User: How does this starting nanobody sit on its target, a CobQ/CobB/MinD/ParA nucleotide binding domain protein from Sutterellaceae?

Target: MKKISIMNQKGGVGKSMLASQFAFYCALKLNLHVLFVDLDQQGNSTKVLRSSGLAKQSAKTAGQLIYNGGTIPEKDEFLIVGADPLLAHLESEGKASYNKFIKNFYLTLNEIKENYDVCIFDTSPTPDVRAVCALALSDYAISPIELNQEALDGVQALYKDIEKVQAINPELNFLGLLPNRVVSNPFQKENLRDLVLAYGKILLKGSDGKAVCIPSRSAISEAQAQGRPVWTGDKSTAEKVWREIRRVFEALAQAMCLESRAVEIIKEE

Starting design: QLQLVESGGGLVQAGGSMRLSCAASRNTWLYLVGWHRQAPGKQRELVAKIEFDDTNYADSVKGRFTISRDNTKNTVYLQMNSLKVEDTAVYYCAAESLNPGREYWGQGTQVTVSS

Predicted structure:
Amino acid sequence: MKKISIMNQKGGVGKSMLASQFAFYCALKLNLHVLFVDLDQQGNSTKVLRSSGLAKQSAKTAGQLIYNGGTIPEKDEFLIVGADPLLAHLESEGKASYNKFIKNFYLTLNEIKENYDVCIFDTSPTPDVRAVCALALSDYAISPIELNQEALDGVQALYKDIEKVQAINPELNFLGLLPNRVVSNPFQKENLRDLVLAYGKILLKGSDGKAVCIPSRSAISEAQAQGRPVWTGDKSTAEKVWREIRRVFEALAQAMCLESRAVEIIKEE
Amino acid sequence: QLQLVESGGGLVQAGGSMRLSCAASRNTWLYLVGWHRQAPGKQRELVAKIEFDDTNYADSVKGRFTISRDNTKNTVYLQMNSLKVEDTAVYYCAAESLNPGREYWGQGTQVTVSS
């Protein structure tokens, strides 16, 4: 089971969209068994995935498993471990409890690691014990970023947070920044060039070696509001947007070394 | 890179006690940490291991040896009581990361138990 944390960048709103749509991609396009862990108490990703009818929500919640430990009894191939109110109280237990929480979460996930190909953490919006637990157990991390000055100013703080977690998990591979809500205009093109010049080595790249981006498109917001994969729309606009986003998910899957499951062919009859 | 440095070895009389220390260069909470020993002419054997708070011991040392961890000092200890001549060996600290399972070894410390 390969594990990825979708990090929150200051001022960014693309975390839940990236997490939920990548989960759909892994489950439906790659035919993978997906475990989705929602650590954002707002539960936006859980709502999207549950509304689709494609993923089942576990009776176990993320805060309960981190705080108390336990097992995930469900064997569904696309499973959600949803957020709960206990997540908001984990930080109040103090830093001495971080090791206990990491242990609880590790043991729970390790028990079911053979049931799933990929685990996706939708992390908390604040760099706290929830984000630390996810990153301590992750193989990969990625951060969407908007092309504005506030987000660019926040990149150094993001690296400090990654370095702190790498003290506990030195194997964590930060896959990079992913420009989100990109529009085709002169100002955004200039900001993208500045980002590439300053941080080009840490941008997620496609197979052509070029940075990949998520466009600003109403079709993405509509898919999220309707709780569905972005490619399931019957409009030519939805198909066009899918071709743009597909490059991002292919790049991400390649960076994680994810491969499609083989389809079983039953020849008996 | 995880670096491991053992200390606390030396000469001790049979029936005595000794504590070995394994100082790590980083936090070891996400590692399985173990003490191994190699007596002259013998193969290296696992003596004790710790994963989070869970401990396990070789049958030959159960009830006499205790492994423990101090996360504030990045140090793992092996308390050895009721020492026997057959406990004479070079003792190695080893750590295996829980994911993806890389293995790191110290240089070893000599323990000699005299009758």

Model: All structures and verdicts on binding here are predictions from a modelled interface, not measurements. Numbering is sequential along each chain, with no antibody scheme.

In the binder's CDR1, W29 lies against target N99 and K103 and hydrogen-bonds to the backbone of that N99, while L30 meets target A136 and N169. In CDR2, F52 rests on target K103 and Y106. In CDR3, L98 also touches Y106, the binder's own N99 hydrogen-bonds to target D139, and P100 sits against target E171, which forms a salt bridge with binder R102. This design is the first reference.

User: What do W29F, Y31F and E51M do in the first round?

Model: They are predicted to be tolerated, with no real gain, so the reference stays. Without the indole NH, binder F29 loses the backbone hydrogen bond, and it lies against target N99 and I102. F31 sits more fully on target P170 than tyrosine does. Binder position 51 remains peripheral, brushing target L107 instead of Y106.

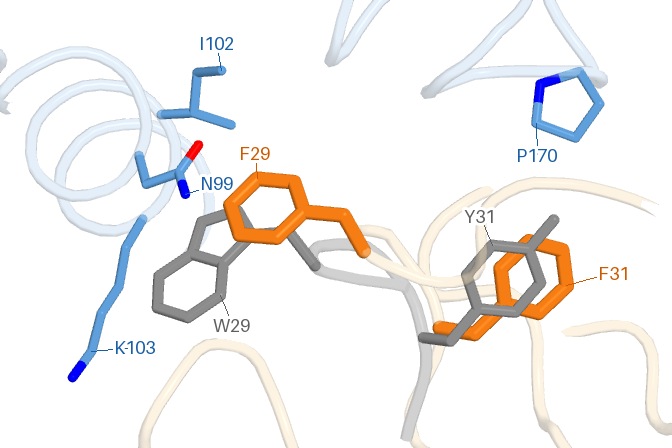
W29F and Y31F near target N99, I102, K103 and P170, with old side chains gray, new ones orange and target residues blue. Throughout, dashed lines are the polar contacts of just the one model drawn; the text counts only contacts that most of the models share.

User: What about F52L with D53E?

Model: The calculation strongly disfavors the pair. In the reference, F52 covers target K103 and Y106, while D53 only grazes K103. The variant has no reliable placement. Losing the broad aromatic face is a plausible cause, though the longer acid could contribute.

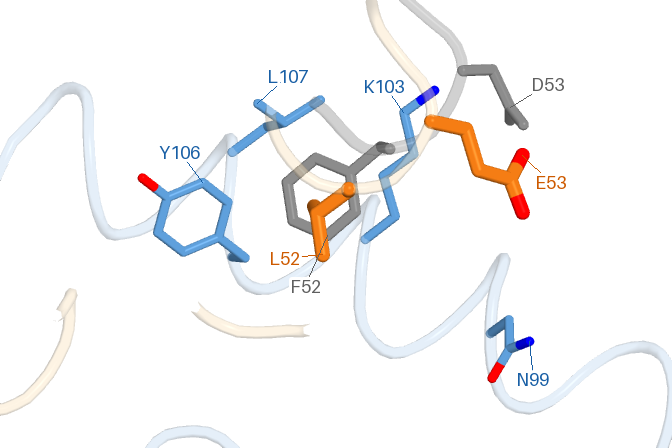
F52L and D53E beside target N99, K103, Y106 and L107.

User: And R26T with L98R?

Model: These changes are predicted to be damaging. Binder R26 has only a glancing contact with target Q166, whereas L98 leans on target Y106. A long, charged arginine may suit that nonpolar contact poorly, but the variant's position is too uncertain to tell.

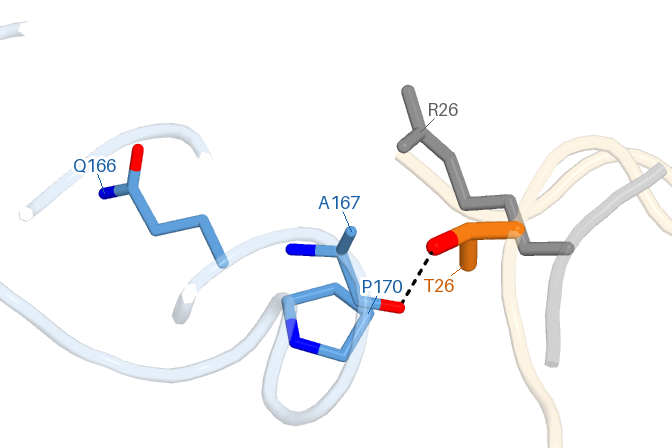
R26T near target Q166, A167 and P170.

User: How does W29F fare alongside F52L?

Model: It is a strongly disfavored combination. Both changes shrink side chains lying along the target helix that carries N99, K103 and Y106, and no dependable bound arrangement emerges. Since W29F belongs to a tolerated set in round one, suspicion falls more on F52L.

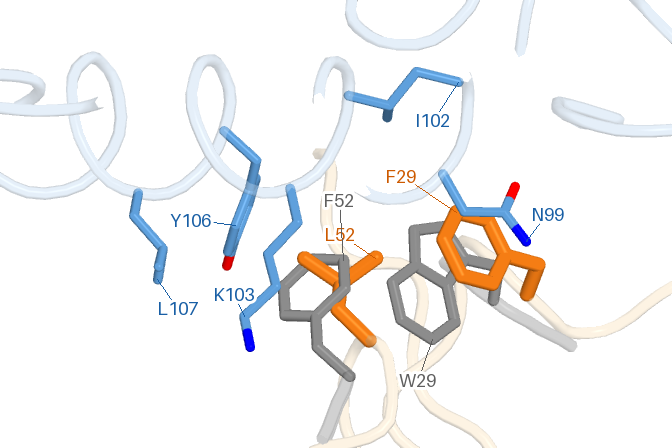
W29F and F52L with target N99, I102, K103 and Y106.

User: Suppose the changes are L30G and F52Y.

Model: Together they are predicted to be very damaging. Glycine removes the side chain that meets target A136 and N169 and may loosen CDR1. Tyrosine keeps the ring that lies on target K103 and Y106 but adds a hydroxyl needing room and a partner. With no trustworthy pose, the two effects cannot be separated.

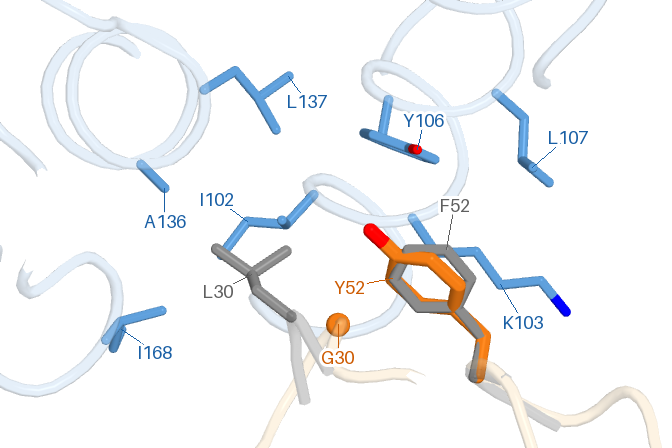
L30G and F52Y, laid onto the earlier design's pose, near target K103, Y106, A136 and I168.

User: What happens with Y31F, E51M and N56D?

Model: The calculation favors this set, which becomes the reference. F31 turns a light touch on target P170 into a full contact, and an aromatic face generally suits a proline ring. Neither M51 nor D56 holds a lasting contact with the target, and binder N99 loses its hydrogen bond to target D139. The contacts explain the gain poorly, because F31 also reaches P170 in the neutral first round.

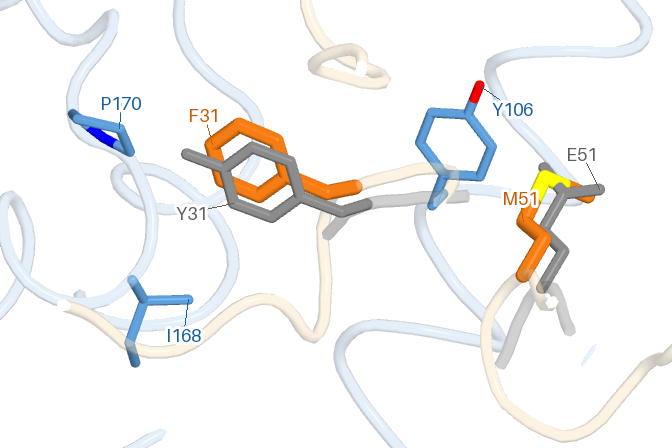
Y31F and E51M with target Y106, I168 and P170.

User: On that background, what do W29F and P100T do?

Model: They are predicted to be advantageous, and both carry forward. F29 gives up the hydrogen bond to the backbone of target N99 but stays against that residue and adds nonpolar I102. Where P100 only skims target D139 and E171, T100 rests on E171 and hydrogen-bonds to it, and binder S97 gains a bond there too. Hydroxyls suit a carboxylate, which may offset binder L30 leaving target I102 and binder F52 leaving target L107. Neither change can take sole credit.

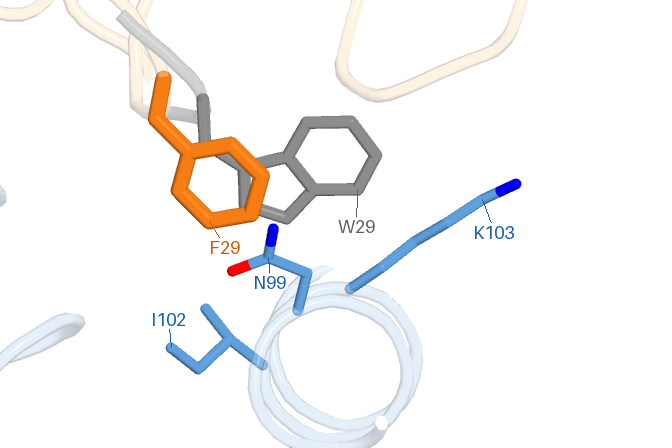
W29F beside target N99, I102 and K103.

User: What about L98V and N99L in the binder's CDR3?

Model: That pair is heavily disfavored. V98 still touches target Y106, and L99 still touches target L137. However, leucine cannot make the asparagine's hydrogen bonds to target N169 and the backbone of A136. Losing those polar anchors is the likeliest cause, although the shorter valine may also matter.

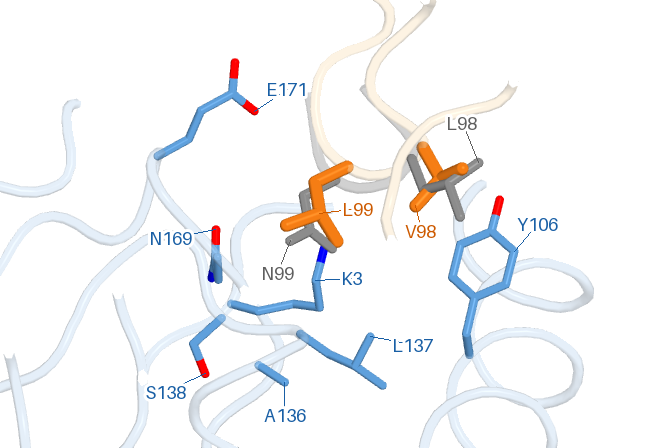
L98V and N99L among target Y106, A136, L137 and N169.

User: How do N27M, S97H and L98Y compare with the reference?

Model: They are predicted to be severely damaging. In the reference, N27 brushes target A167 and I168, S97 hydrogen-bonds to target E171, and L98 meets target Y106. Bulky rings could crowd CDR3, but the variant cannot be placed with confidence, so this remains a guess.

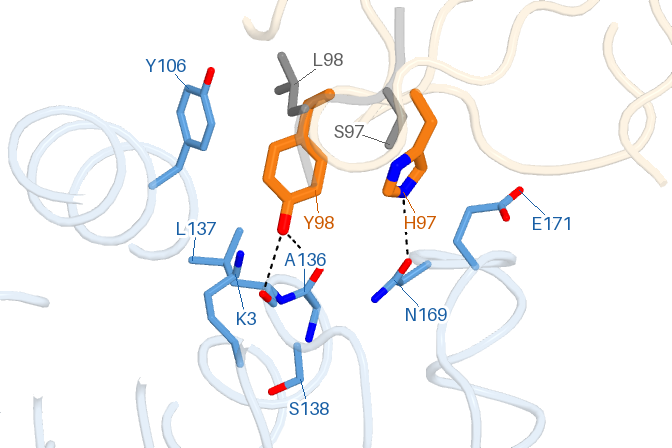
S97H and L98Y near target Y106, L137, N169 and E171.

User: And F29Y with F52L?

Model: The calculation disfavors them. Y29 keeps target N99 and I102, adding a hydrogen bond to the former and a contact with I168. L52 retains target K103 but leaves Y106 for N99 and I102. Binder M51 now meets K103, and binder D53 trades its salt bridge with K103 for a hydrogen bond to target N99. The new contacts apparently do not repay the loss of the aromatic pairing and the salt bridge.

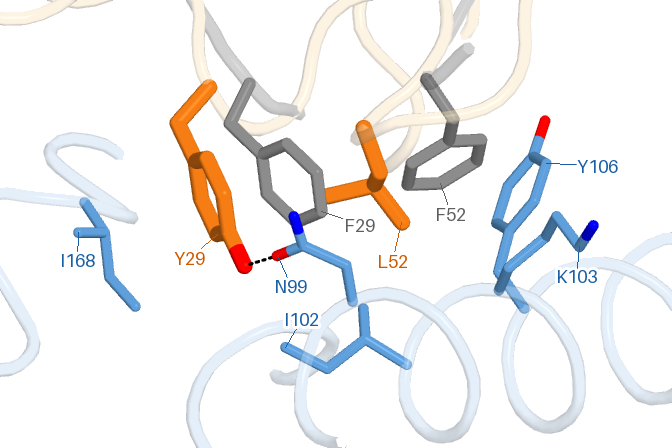
F29Y and F52L with target N99, I102, K103, Y106 and I168.

User: What comes of R26I and T100S?

Model: This pair is favored and becomes the reference. I26 lies on target P170, as R26 does by this stage. S100 keeps the hydrogen bond to target E171 while shedding threonine's additional packing. A compact nonpolar residue may suit the proline better, and the hydroxyl seems sufficient at binder position 100, but such similar contacts leave the gain largely unexplained.

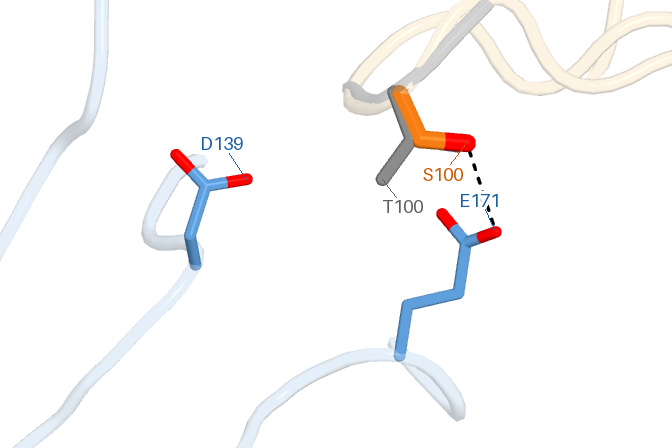
T100S near target D139 and E171.

User: What if F29W, M51E and S100P restore three starting residues?

Model: The reversal is predicted to be damaging. W29 regains its backbone bond to target N99 and swaps target I102 for K103, while E51 stays marginal. P100 cannot donate a hydrogen bond to target E171, though binder Y104 picks one up. Binder L30 also exchanges target I168 and N169 for I102, and binder D54 loses a salt bridge with K103, so the cost may be spread across the interface.

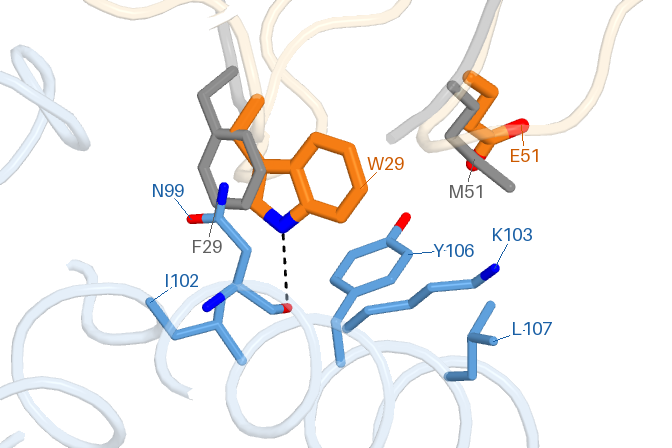
F29W and M51E beside target N99, I102, K103 and Y106.

User: How about L30I and F52V?

Model: The calculation strongly disfavors these changes and gives no credible pose. In the reference, L30 nestles among target A136, I168 and N169, and F52 spans target K103 and Y106. Both replacements branch close to the backbone, and valine is much shorter than phenylalanine, suggesting that hydrophobicity without the matching shape is insufficient.

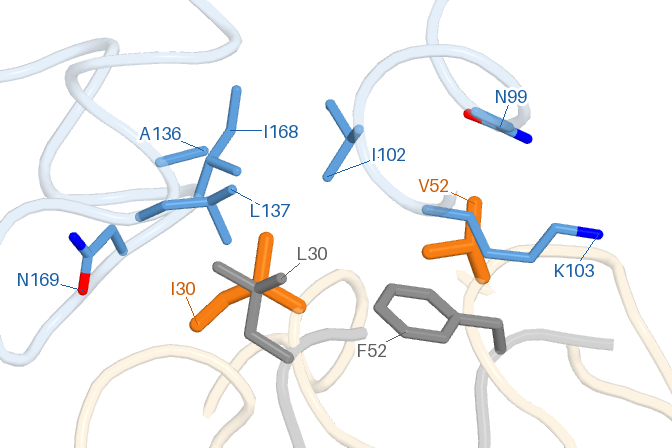
L30I and F52V with target K103, A136, I168 and N169.

User: What do S100M and R102W do?

Model: They are predicted to be highly damaging. Both new side chains press against target E171, whereas S100 hydrogen-bonds to it and R102 only grazes it. Surrounding a carboxylate with largely nonpolar bulk, while removing a donor and a nearby positive charge, probably strips away water without compensation.

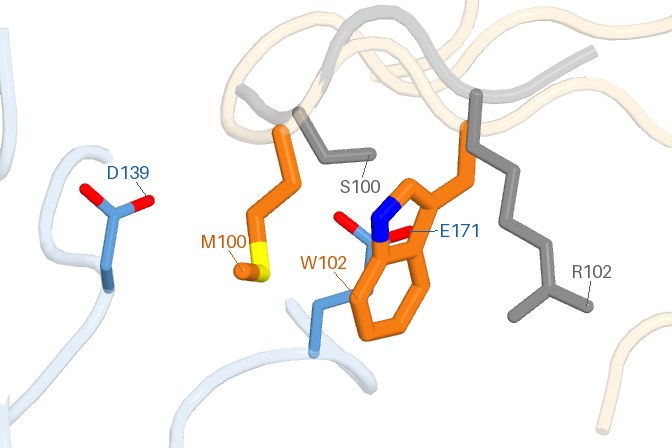
S100M and R102W near target D139 and E171.

User: And N27Y with L30M?

Model: These are predicted to be tolerated, leaving the reference unchanged. Y27 rests on target I168 just as asparagine does. M30 keeps target A136 and I168 but loses N169. Flexible methionine may fill much of leucine's space, though opposing effects of the two changes could also cancel.

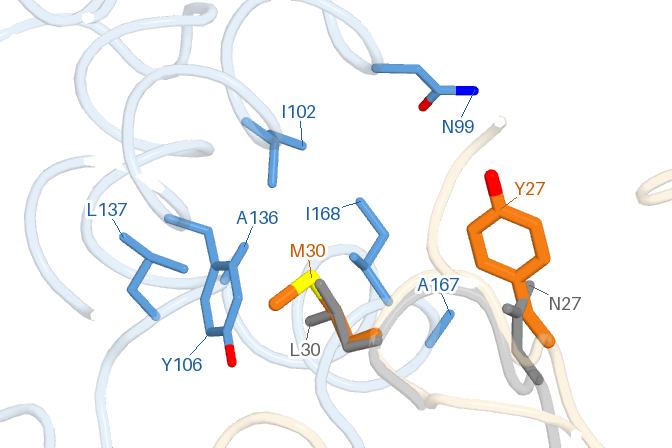
N27Y and L30M among target A136, L137, A167 and I168.

User: What is the result of N27V with F52D?

Model: The pair is sharply disfavored, with no convincing placement on the target. V27 alters a contact with target I168, and D52 replaces the ring on target K103 and Y106 with a short acid. Although aspartate might pair with lysine, it cannot supply the flat nonpolar surface this spot seems to need.

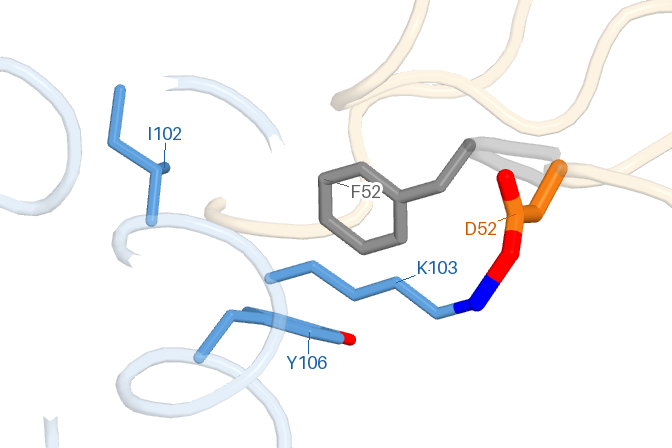
F52D beside target I102, K103 and Y106.

User: Which design comes out best overall?

Model: The reference from round eleven, which the calculation strongly favors over the start. It carries R26I, W29F, Y31F, E51M, N56D and P100S.

Final design: QLQLVESGGGLVQAGGSMRLSCAASINTFLFLVGWHRQAPGKQRELVAKIMFDDTDYADSVKGRFTISRDNTKNTVYLQMNSLKVEDTAVYYCAAESLNSGREYWGQGTQVTVSS

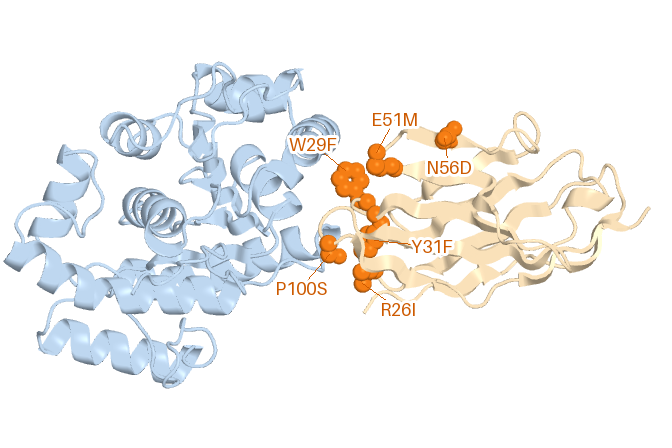
The whole final complex, with the target pale blue, the binder pale orange and side chains that differ from the start as orange spheres.

User: What does this target want from a binder?

Model: The predictions favor nonpolar contacts along its helices, joined by specific polar anchors. Because changes come in groups, preferences at single positions are inferences.

In CDR1, they favor F29 against target N99 and I102, leucine or perhaps methionine at 30 against target A136 and I168, and nonpolar I26 and F31 around target P170. In CDR2, they favor F52 on target K103 and Y106, with binder D53 and D54 pairing with that lysine. In CDR3, they favor L98 on Y106, binder N99 bonding to target N169 and the A136 backbone, and small hydroxyl side chains at 97 and 100 for target E171.

Every variant that replaces binder F52 or L98 is disfavored, even with conservative substitutions. The predictions also argue against glycine or isoleucine at binder position 30, removing the amide of binder N99, and placing bulky hydrophobic side chains around target E171.